# Designing an antibody Fv against a Clp1 N-terminal domain protein

The target was a Clp1 N-terminal beta-sandwich domain-containing protein from Lichtheimiaceae.

Target sequence: MQTEASPSLGITSLDITRTVDLEPDHEFRFEVEFNKKVQIKLLKGTAEIFGTEIAVGVSYTFTGRKVAVYTWHGCALEISFFFQSFFLIT

Starting Fv, numbered sequentially along each chain: VH: QVQLQQSGPELVKPGVSVKISCKASGYDFKIFETYWVKQRPGQGLEWIGWIWLYFNLRKYNEKFKGKATLTADTSSSTASMQLSSLTSEDSAVYFCARSDGNSLAYWGQGTSVTVSS VL: DIVLTQSPASLAVSLGQRATISCRASESLYDDGYNYLNWYQQKPGQPPKLLIYRASNLASGIPARFSGSGSRTDFTLTINPVEADDVATYYCQQGKKDPATFGSGTKLEIK

This is the structural model for those sequences.
Amino acid sequence: MQTEASPSLGITSLDITRTVDLEPDHEFRFEVEFNKKVQIKLLKGTAEIFGTEIAVGVSYTFTGRKVAVYTWHGCALEISFFFQSFFLIT
Amino acid sequence: QVQLQQSGPELVKPGVSVKISCKASGYDFKIFETYWVKQRPGQGLEWIGWIWLYFNLRKYNEKFKGKATLTADTSSSTASMQLSSLTSEDSAVYFCARSDGNSLAYWGQGTSVTVSS
Amino acid sequence: DIVLTQSPASLAVSLGQRATISCRASESLYDDGYNYLNWYQQKPGQPPKLLIYRASNLASGIPARFSGSGSRTDFTLTINPVEADDVATYYCQQGKKDPATFGSGTKLEIK
């Protein structure tokens, strides 16, 4: 790492939440880096993660891993993405 | 610095298709949603859809399903919108914008599409 | 779809005075502690520029003479004092529910 000049660094937190509908017999896949966090909440219908049925209204948090959400009968999911970014502070 | 650079103006005939590009720089393109917005003269702003590569998700305003197709390429950090079967109603300025899920702080410069006979 | 009704459609304000622009939503924009109503400024030939996010938060680089207030269905953008550079059209936009929707705009002019 170079140490010639050390500008001030700031942190920006980002929360993005979206609702997604999955059709019956569909799978939703993503990979979460170690410096990021994703929450999945089942809003309606049925779904499973790695073969385990998840509960309606409960948030499941993932970081540093691959995730697959599967639905036999269709579902609605809430997806929340949490991320911090760095920028120079004036 | 965050920038969204759109492709240049288009003058096209009715019935053809046009593809508008939006090249992103200064941020991790796949993390943020890219919104597309239409503005006709004397009309307000209309949301067309968004694309979110992190989850490989797209969503369209029902009004634009069948008209607009959203794609993106992570390797070039470019979002694209294809407008099909153009009519005079499609003449507008089209914007891309970066959304963080609740607001649009960064916008492209706009692409004017003119459909003329 | 959530309808945003802006008023007035246009206004003329003397330099140095206060301008007030209203935006009313057809349903509450409140969710989990936040009101998802944003304000934009647009000048001819330019893209919209974010002024206020989540009802009352000033966007980066925007002068403090811009402020936002309100909650749930009734929101206000205030410009005080108005300067010549503020001649533009102002839009509210809701980010609570897809499709995202915009108000019809308010054109600000200087008397």

All structures and effects on binding described here came from computational predictions of the complex, and none was measured.

## The light-chain edge

Trial 1 made the light-chain replacement D32K in CDR-L1. The starting design could not be placed reliably on the target, so the aspartate had no assignable contacts. Predicted affinity increased, and the variant became the parent for subsequent work. The lysine only grazed target E78, but exchanging a negative charge for a positive one near that glutamate may have eased the approach.

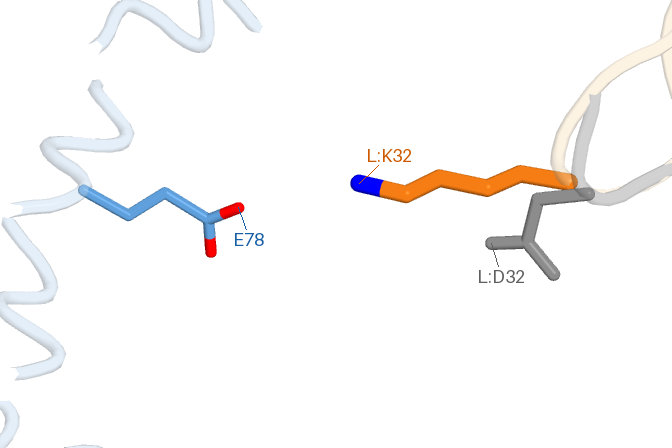
Light-chain D32K near target E78, with the old side chain in gray, the new one in orange and target residues in blue. Each close-up shows one of several predicted models, with close polar atoms joined by dashes; the text follows the consensus of the predictions, so the two can differ.

## The heavy-chain loops and the target's strands

In trial 2, heavy-chain W52L replaced a CDR-H2 tryptophan that lay against target I16, R18 and F81. Predicted binding was far weaker, and the parent was kept. The variant had no dependable binding pose, probably because leucine was too small to span the surface that the broad indole ring had covered.

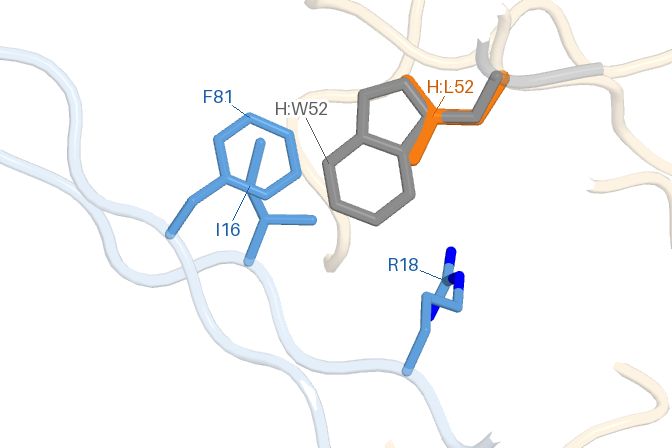
Heavy-chain W52L with target I16, R18 and F81.

Trial 3 introduced heavy-chain G101F in CDR-H3, where the glycine had made only glancing contact with target I16 and R18. The variant scored about level with the parent and was not carried forward. The binder shifted, bringing both the new ring and heavy-chain F32 against target L14. The added packing may have been offset by the cost of rearranging the loop.

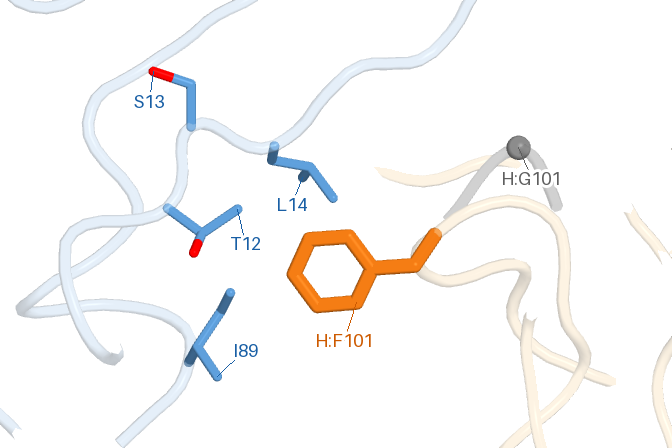
Heavy-chain G101F with target T12, S13, L14 and I89.

Trial 4 tested heavy-chain F55Y. This CDR-H2 phenylalanine nestled among target F28, F30, V38, I79 and F81. Predicted affinity decreased sharply, and phenylalanine stayed. The complex could no longer be modelled with confidence. Tyrosine differs by a single hydroxyl, which presumably found no hydrogen-bond partner in this hydrophobic patch.

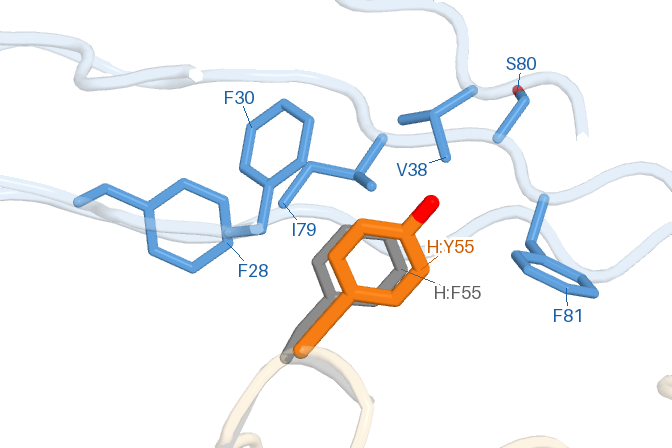
Heavy-chain F55Y with target F28, F30, V38, I79, S80 and F81.

Trial 5 combined heavy-chain F55L and D100R. The phenylalanine occupied the hydrophobic patch, while the CDR-H3 aspartate brushed target L14, D15, I16 and F83. The pair scored below the parent and was dropped. Leucine kept target F28, F30 and V38 but missed I79 and F81, and arginine met target Q2 and formed a salt bridge with E4. The binder moved, gaining hydrogen bonds elsewhere but losing a salt bridge between light-chain D98 and target R18. Neither replacement could be blamed individually.

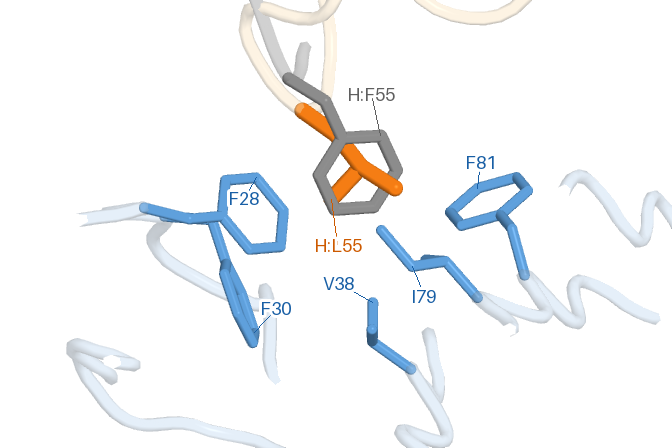
Heavy-chain F55L with target F28, F30, V38, I79 and F81.

Heavy-chain E33D and W52F came together in trial 6. The CDR-H1 glutamate had touched target I16 and formed a salt bridge with R18, and the tryptophan had covered both residues along with target F81. The combination was predicted to diminish binding greatly and was discarded. No reliable pose remained. Both replacements preserved the side-chain type while shrinking it, so lost reach at either position was a plausible cause.

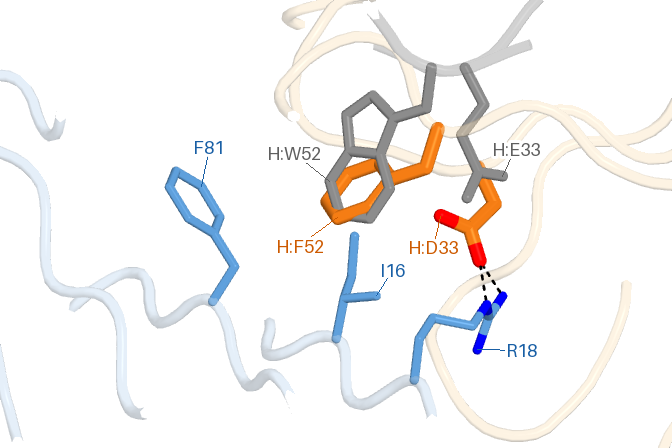
Heavy-chain E33D and W52F with target I16, R18 and F81.

## Around target E33, K36 and R18

Trial 7 made heavy-chain D28E in CDR-H1, at an aspartate with no lasting target contact. Predicted binding was stronger, and this design became the parent. The glutamate formed a salt bridge with target K36. Its extra methylene apparently supplied enough reach for a pairing that outweighed repulsion from nearby target E33.

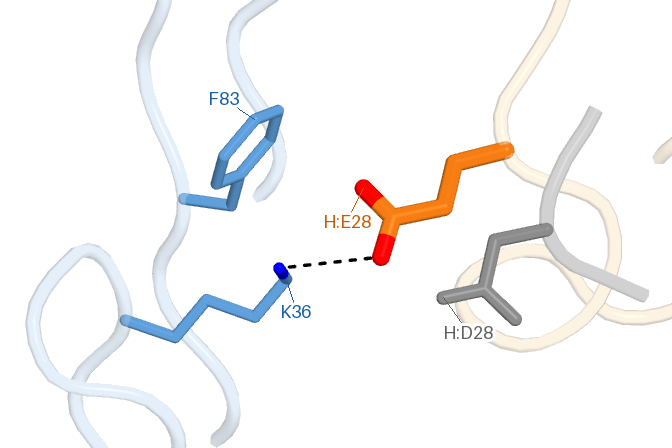
Heavy-chain D28E with target K36 and F83.

Trial 8 paired heavy-chain Y54K with G101A. The CDR-H2 tyrosine had hydrogen-bonded to the target's E31 backbone and E33 side chain while resting on K36 and F81. The glycine had skimmed target I16 and R18. The variant scored far below the parent and was set aside. In a shifted pose, lysine retained the E31 and F81 contacts and formed a salt bridge with target E33, while heavy-chain K30 lost its own bridge to that residue. Alanine just reached target L14. Losing the aromatic ring may have mattered, although the two effects were not separated.

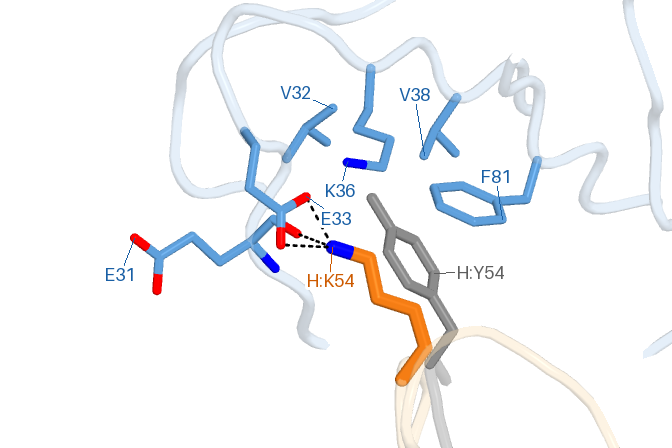
Heavy-chain Y54K with target E31, V32, E33, K36, V38 and F81.

In trial 9, heavy-chain E28D accompanied I31F. The glutamate had paired with target K36, and the CDR-H1 isoleucine had contacted target L14, K36, F81 and F83. Predicted affinity decreased steeply, so neither was kept. The salt bridge disappeared, and the new phenylalanine lay against target E33, K36 and F81, while heavy-chain F55 lost contact with F81. Undoing trial 7 probably accounted for some of the loss, and the bulky ring may have added to it.

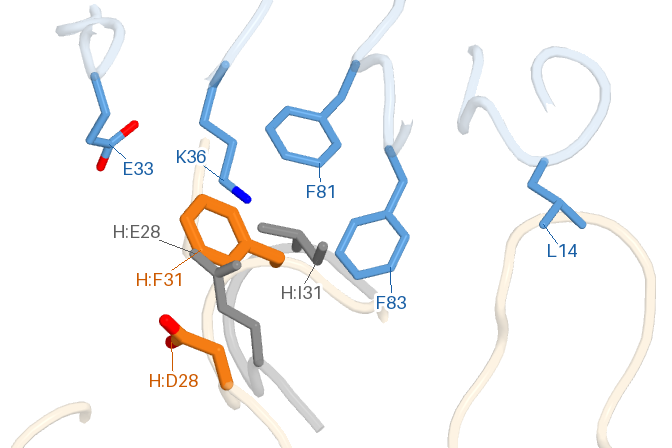
Heavy-chain E28D and I31F with target L14, E33, K36, F81 and F83.

Trial 10 tested heavy-chain S99D, at a CDR-H3 serine that had no consistent target partner. The replacement was predicted to diminish binding and was not retained. The aspartate did form a salt bridge with target R18, so the contacts alone did not explain the result. Stripping water from another charged group there may have cost more than the pairing returned.

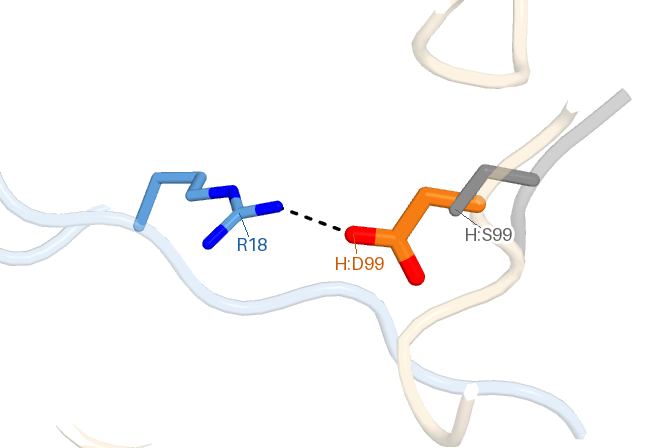
Heavy-chain S99D with target R18.

Trial 11 changed CDR-H1 through heavy-chain I31D and E33P. The isoleucine had rested on target L14, K36, F81 and F83, and the glutamate had formed a salt bridge with target R18. Predicted affinity increased greatly, and both replacements passed into the new parent. The aspartate took over the salt bridge to target K36 from heavy-chain E28 and still touched target F81 and F83, despite lying near target E33. Proline settled against target I16. As the binder shifted, heavy-chain Y35 came against target R18 and heavy-chain Y54 gained a hydrogen bond to the target's E33 backbone. A better-placed charge, a stiffer loop or both could have produced the gain.

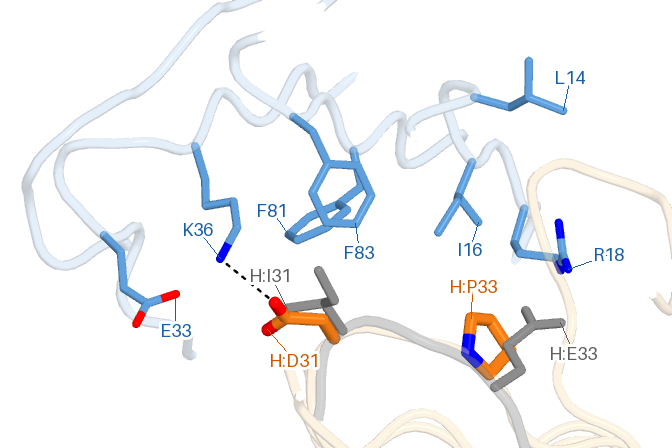
Heavy-chain I31D and E33P with target L14, I16, R18, E33, K36, F81 and F83.

## CDR-H2 and the base of CDR-H3

Trial 12 made heavy-chain F55M, replacing the ring that contacted target F28, F30, V38, I79 and F81. Predicted binding was weaker, and the parent stood. Methionine reached all of these except F81. The flexible chain likely filled the patch less completely, and new contacts from heavy-chain Y54 and D100 did not make up the difference.

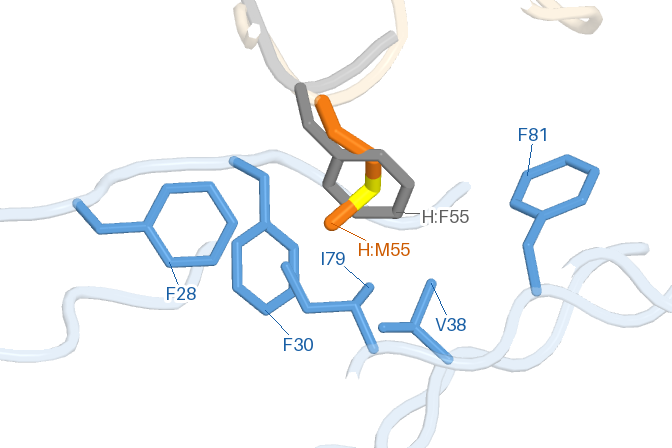
Heavy-chain F55M with target F28, F30, V38, I79 and F81.

In trial 13, heavy-chain S99G removed a hydroxyl that, in the current parent, hydrogen-bonded to target R18. The variant scored below the parent and was dropped. Glycine made only faint contact with target I16, and heavy-chain Y54 lost its bond to the target's E33 backbone. The missing hydrogen bonds, perhaps with a looser loop, were the likely cause.

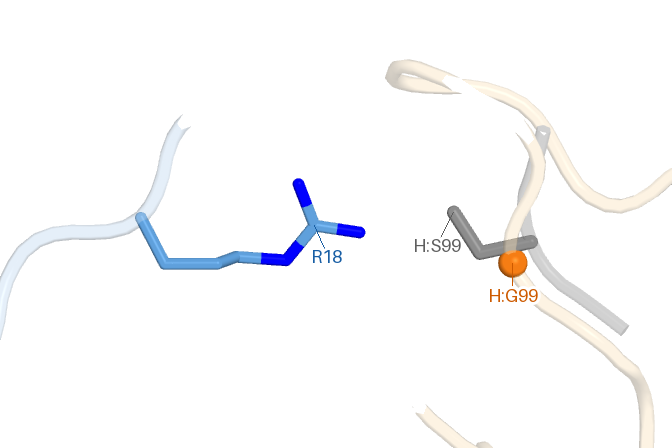
Heavy-chain S99G with target R18.

Trial 14 replaced the same partner of target R18 through heavy-chain S99R. Predicted affinity decreased, so serine remained. The new arginine sat close to R18, and the shifted binder lost the R18 contacts of heavy-chain Y35 and G101. Bulk and charge repulsion probably outweighed the gains, which included a salt bridge from light-chain D98 to target R18.

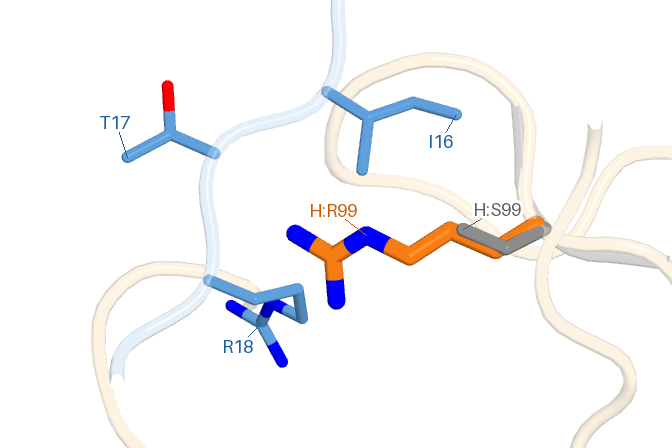
Heavy-chain S99R with target I16, T17 and R18.

Trial 15 tested heavy-chain Y54D. The tyrosine had hydrogen-bonded to target E31 and E33 and leaned on K36 and F81. The replacement was predicted to diminish binding severely and was not adopted. Aspartate retained only the F81 contact. It was presumably too short to make the hydrogen bonds, and its charge was a poor match for this acidic stretch of the target.

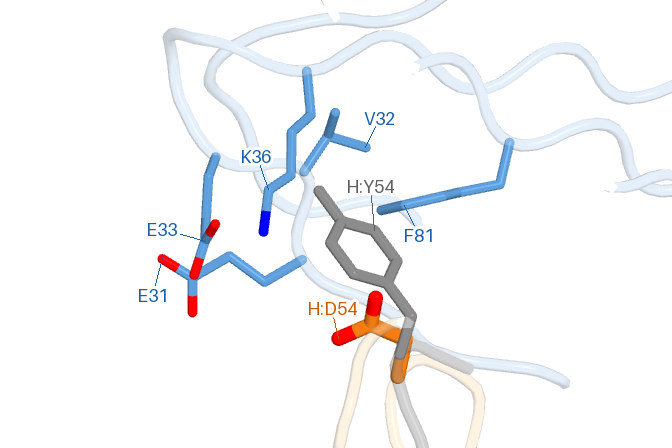
Heavy-chain Y54D with target E31, V32, E33, K36 and F81.

Heavy-chain F55I, in trial 16, replaced the ring seated among target F28, F30, V38, I79 and F81. It scored below the parent, which was kept. Isoleucine touched F30 alone, suggesting that a short, branched side chain could not cover the patch even though it was hydrophobic.

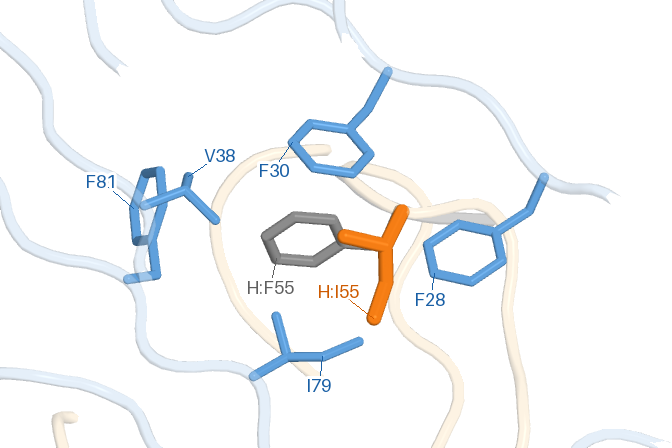
Heavy-chain F55I with target F28, F30, V38, I79 and F81.

Trial 17 repeated heavy-chain F55Y in the current parent, where phenylalanine held those same hydrophobic contacts. Predicted binding was much weaker, and the variant was discarded. As in trial 4, no trustworthy pose emerged, supporting the inference that this patch did not accommodate a hydroxyl.

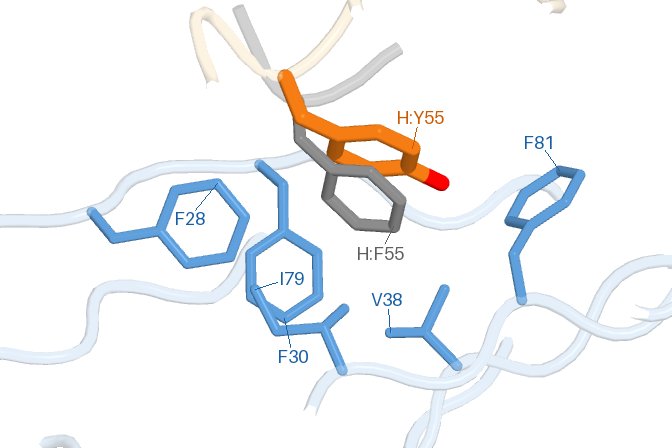
Heavy-chain F55Y with target F28, F30, V38, I79 and F81.

## The whole interface

The best design came from trial 11 and carried light-chain D32K with heavy-chain D28E, I31D and E33P. It scored far above the starting design, and its interface was predicted with confidence.

Final sequence: VH: QVQLQQSGPELVKPGVSVKISCKASGYEFKDFPTYWVKQRPGQGLEWIGWIWLYFNLRKYNEKFKGKATLTADTSSSTASMQLSSLTSEDSAVYFCARSDGNSLAYWGQGTSVTVSS VL: DIVLTQSPASLAVSLGQRATISCRASESLYDKGYNYLNWYQQKPGQPPKLLIYRASNLASGIPARFSGSGSRTDFTLTINPVEADDVATYYCQQGKKDPATFGSGTKLEIK

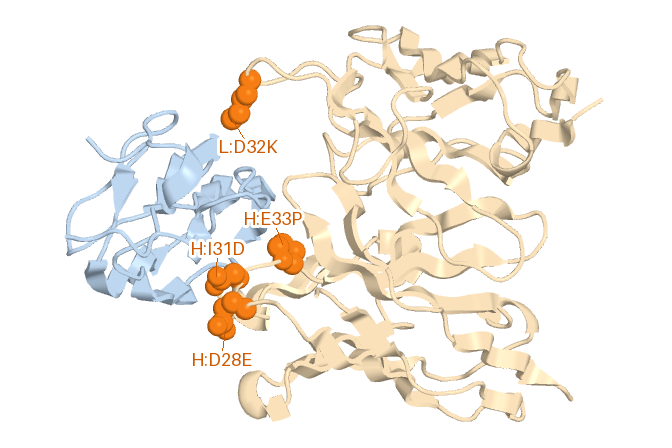
The final complex, with the target in pale blue, the binder in pale orange and side chains that differ from the start as orange spheres.

The predictions favored an interface built on the aromatic residues of heavy-chain CDR-H2. Position 55 needed phenylalanine for the patch formed by target F28, F30, V38, I79 and F81. Heavy-chain W52 supplied a broad ring across target I16, R18 and F81, and heavy-chain Y54 combined packing with hydrogen bonds to target E31 and E33.

Around target R18, the favored partners were uncharged: packing from heavy-chain Y35, W50 and W52, and hydrogen bonds from heavy-chain Y35, S99 and the G101 backbone. In CDR-H1, heavy-chain D31 facing target K36 and heavy-chain P33 against target I16 were favored as a pair. The final model also matched heavy-chain K30 with target E33, light-chain K32 with target E78 and light-chain R54 with target D15, although only K32 among these was tested.

The predictions argued against shrinking the CDR-H2 aromatics, adding a hydroxyl at heavy-chain position 55, and placing a charge at heavy-chain positions 54 or 99. A new salt bridge did not by itself ensure stronger predicted binding, and every improvement left the aromatic core in place.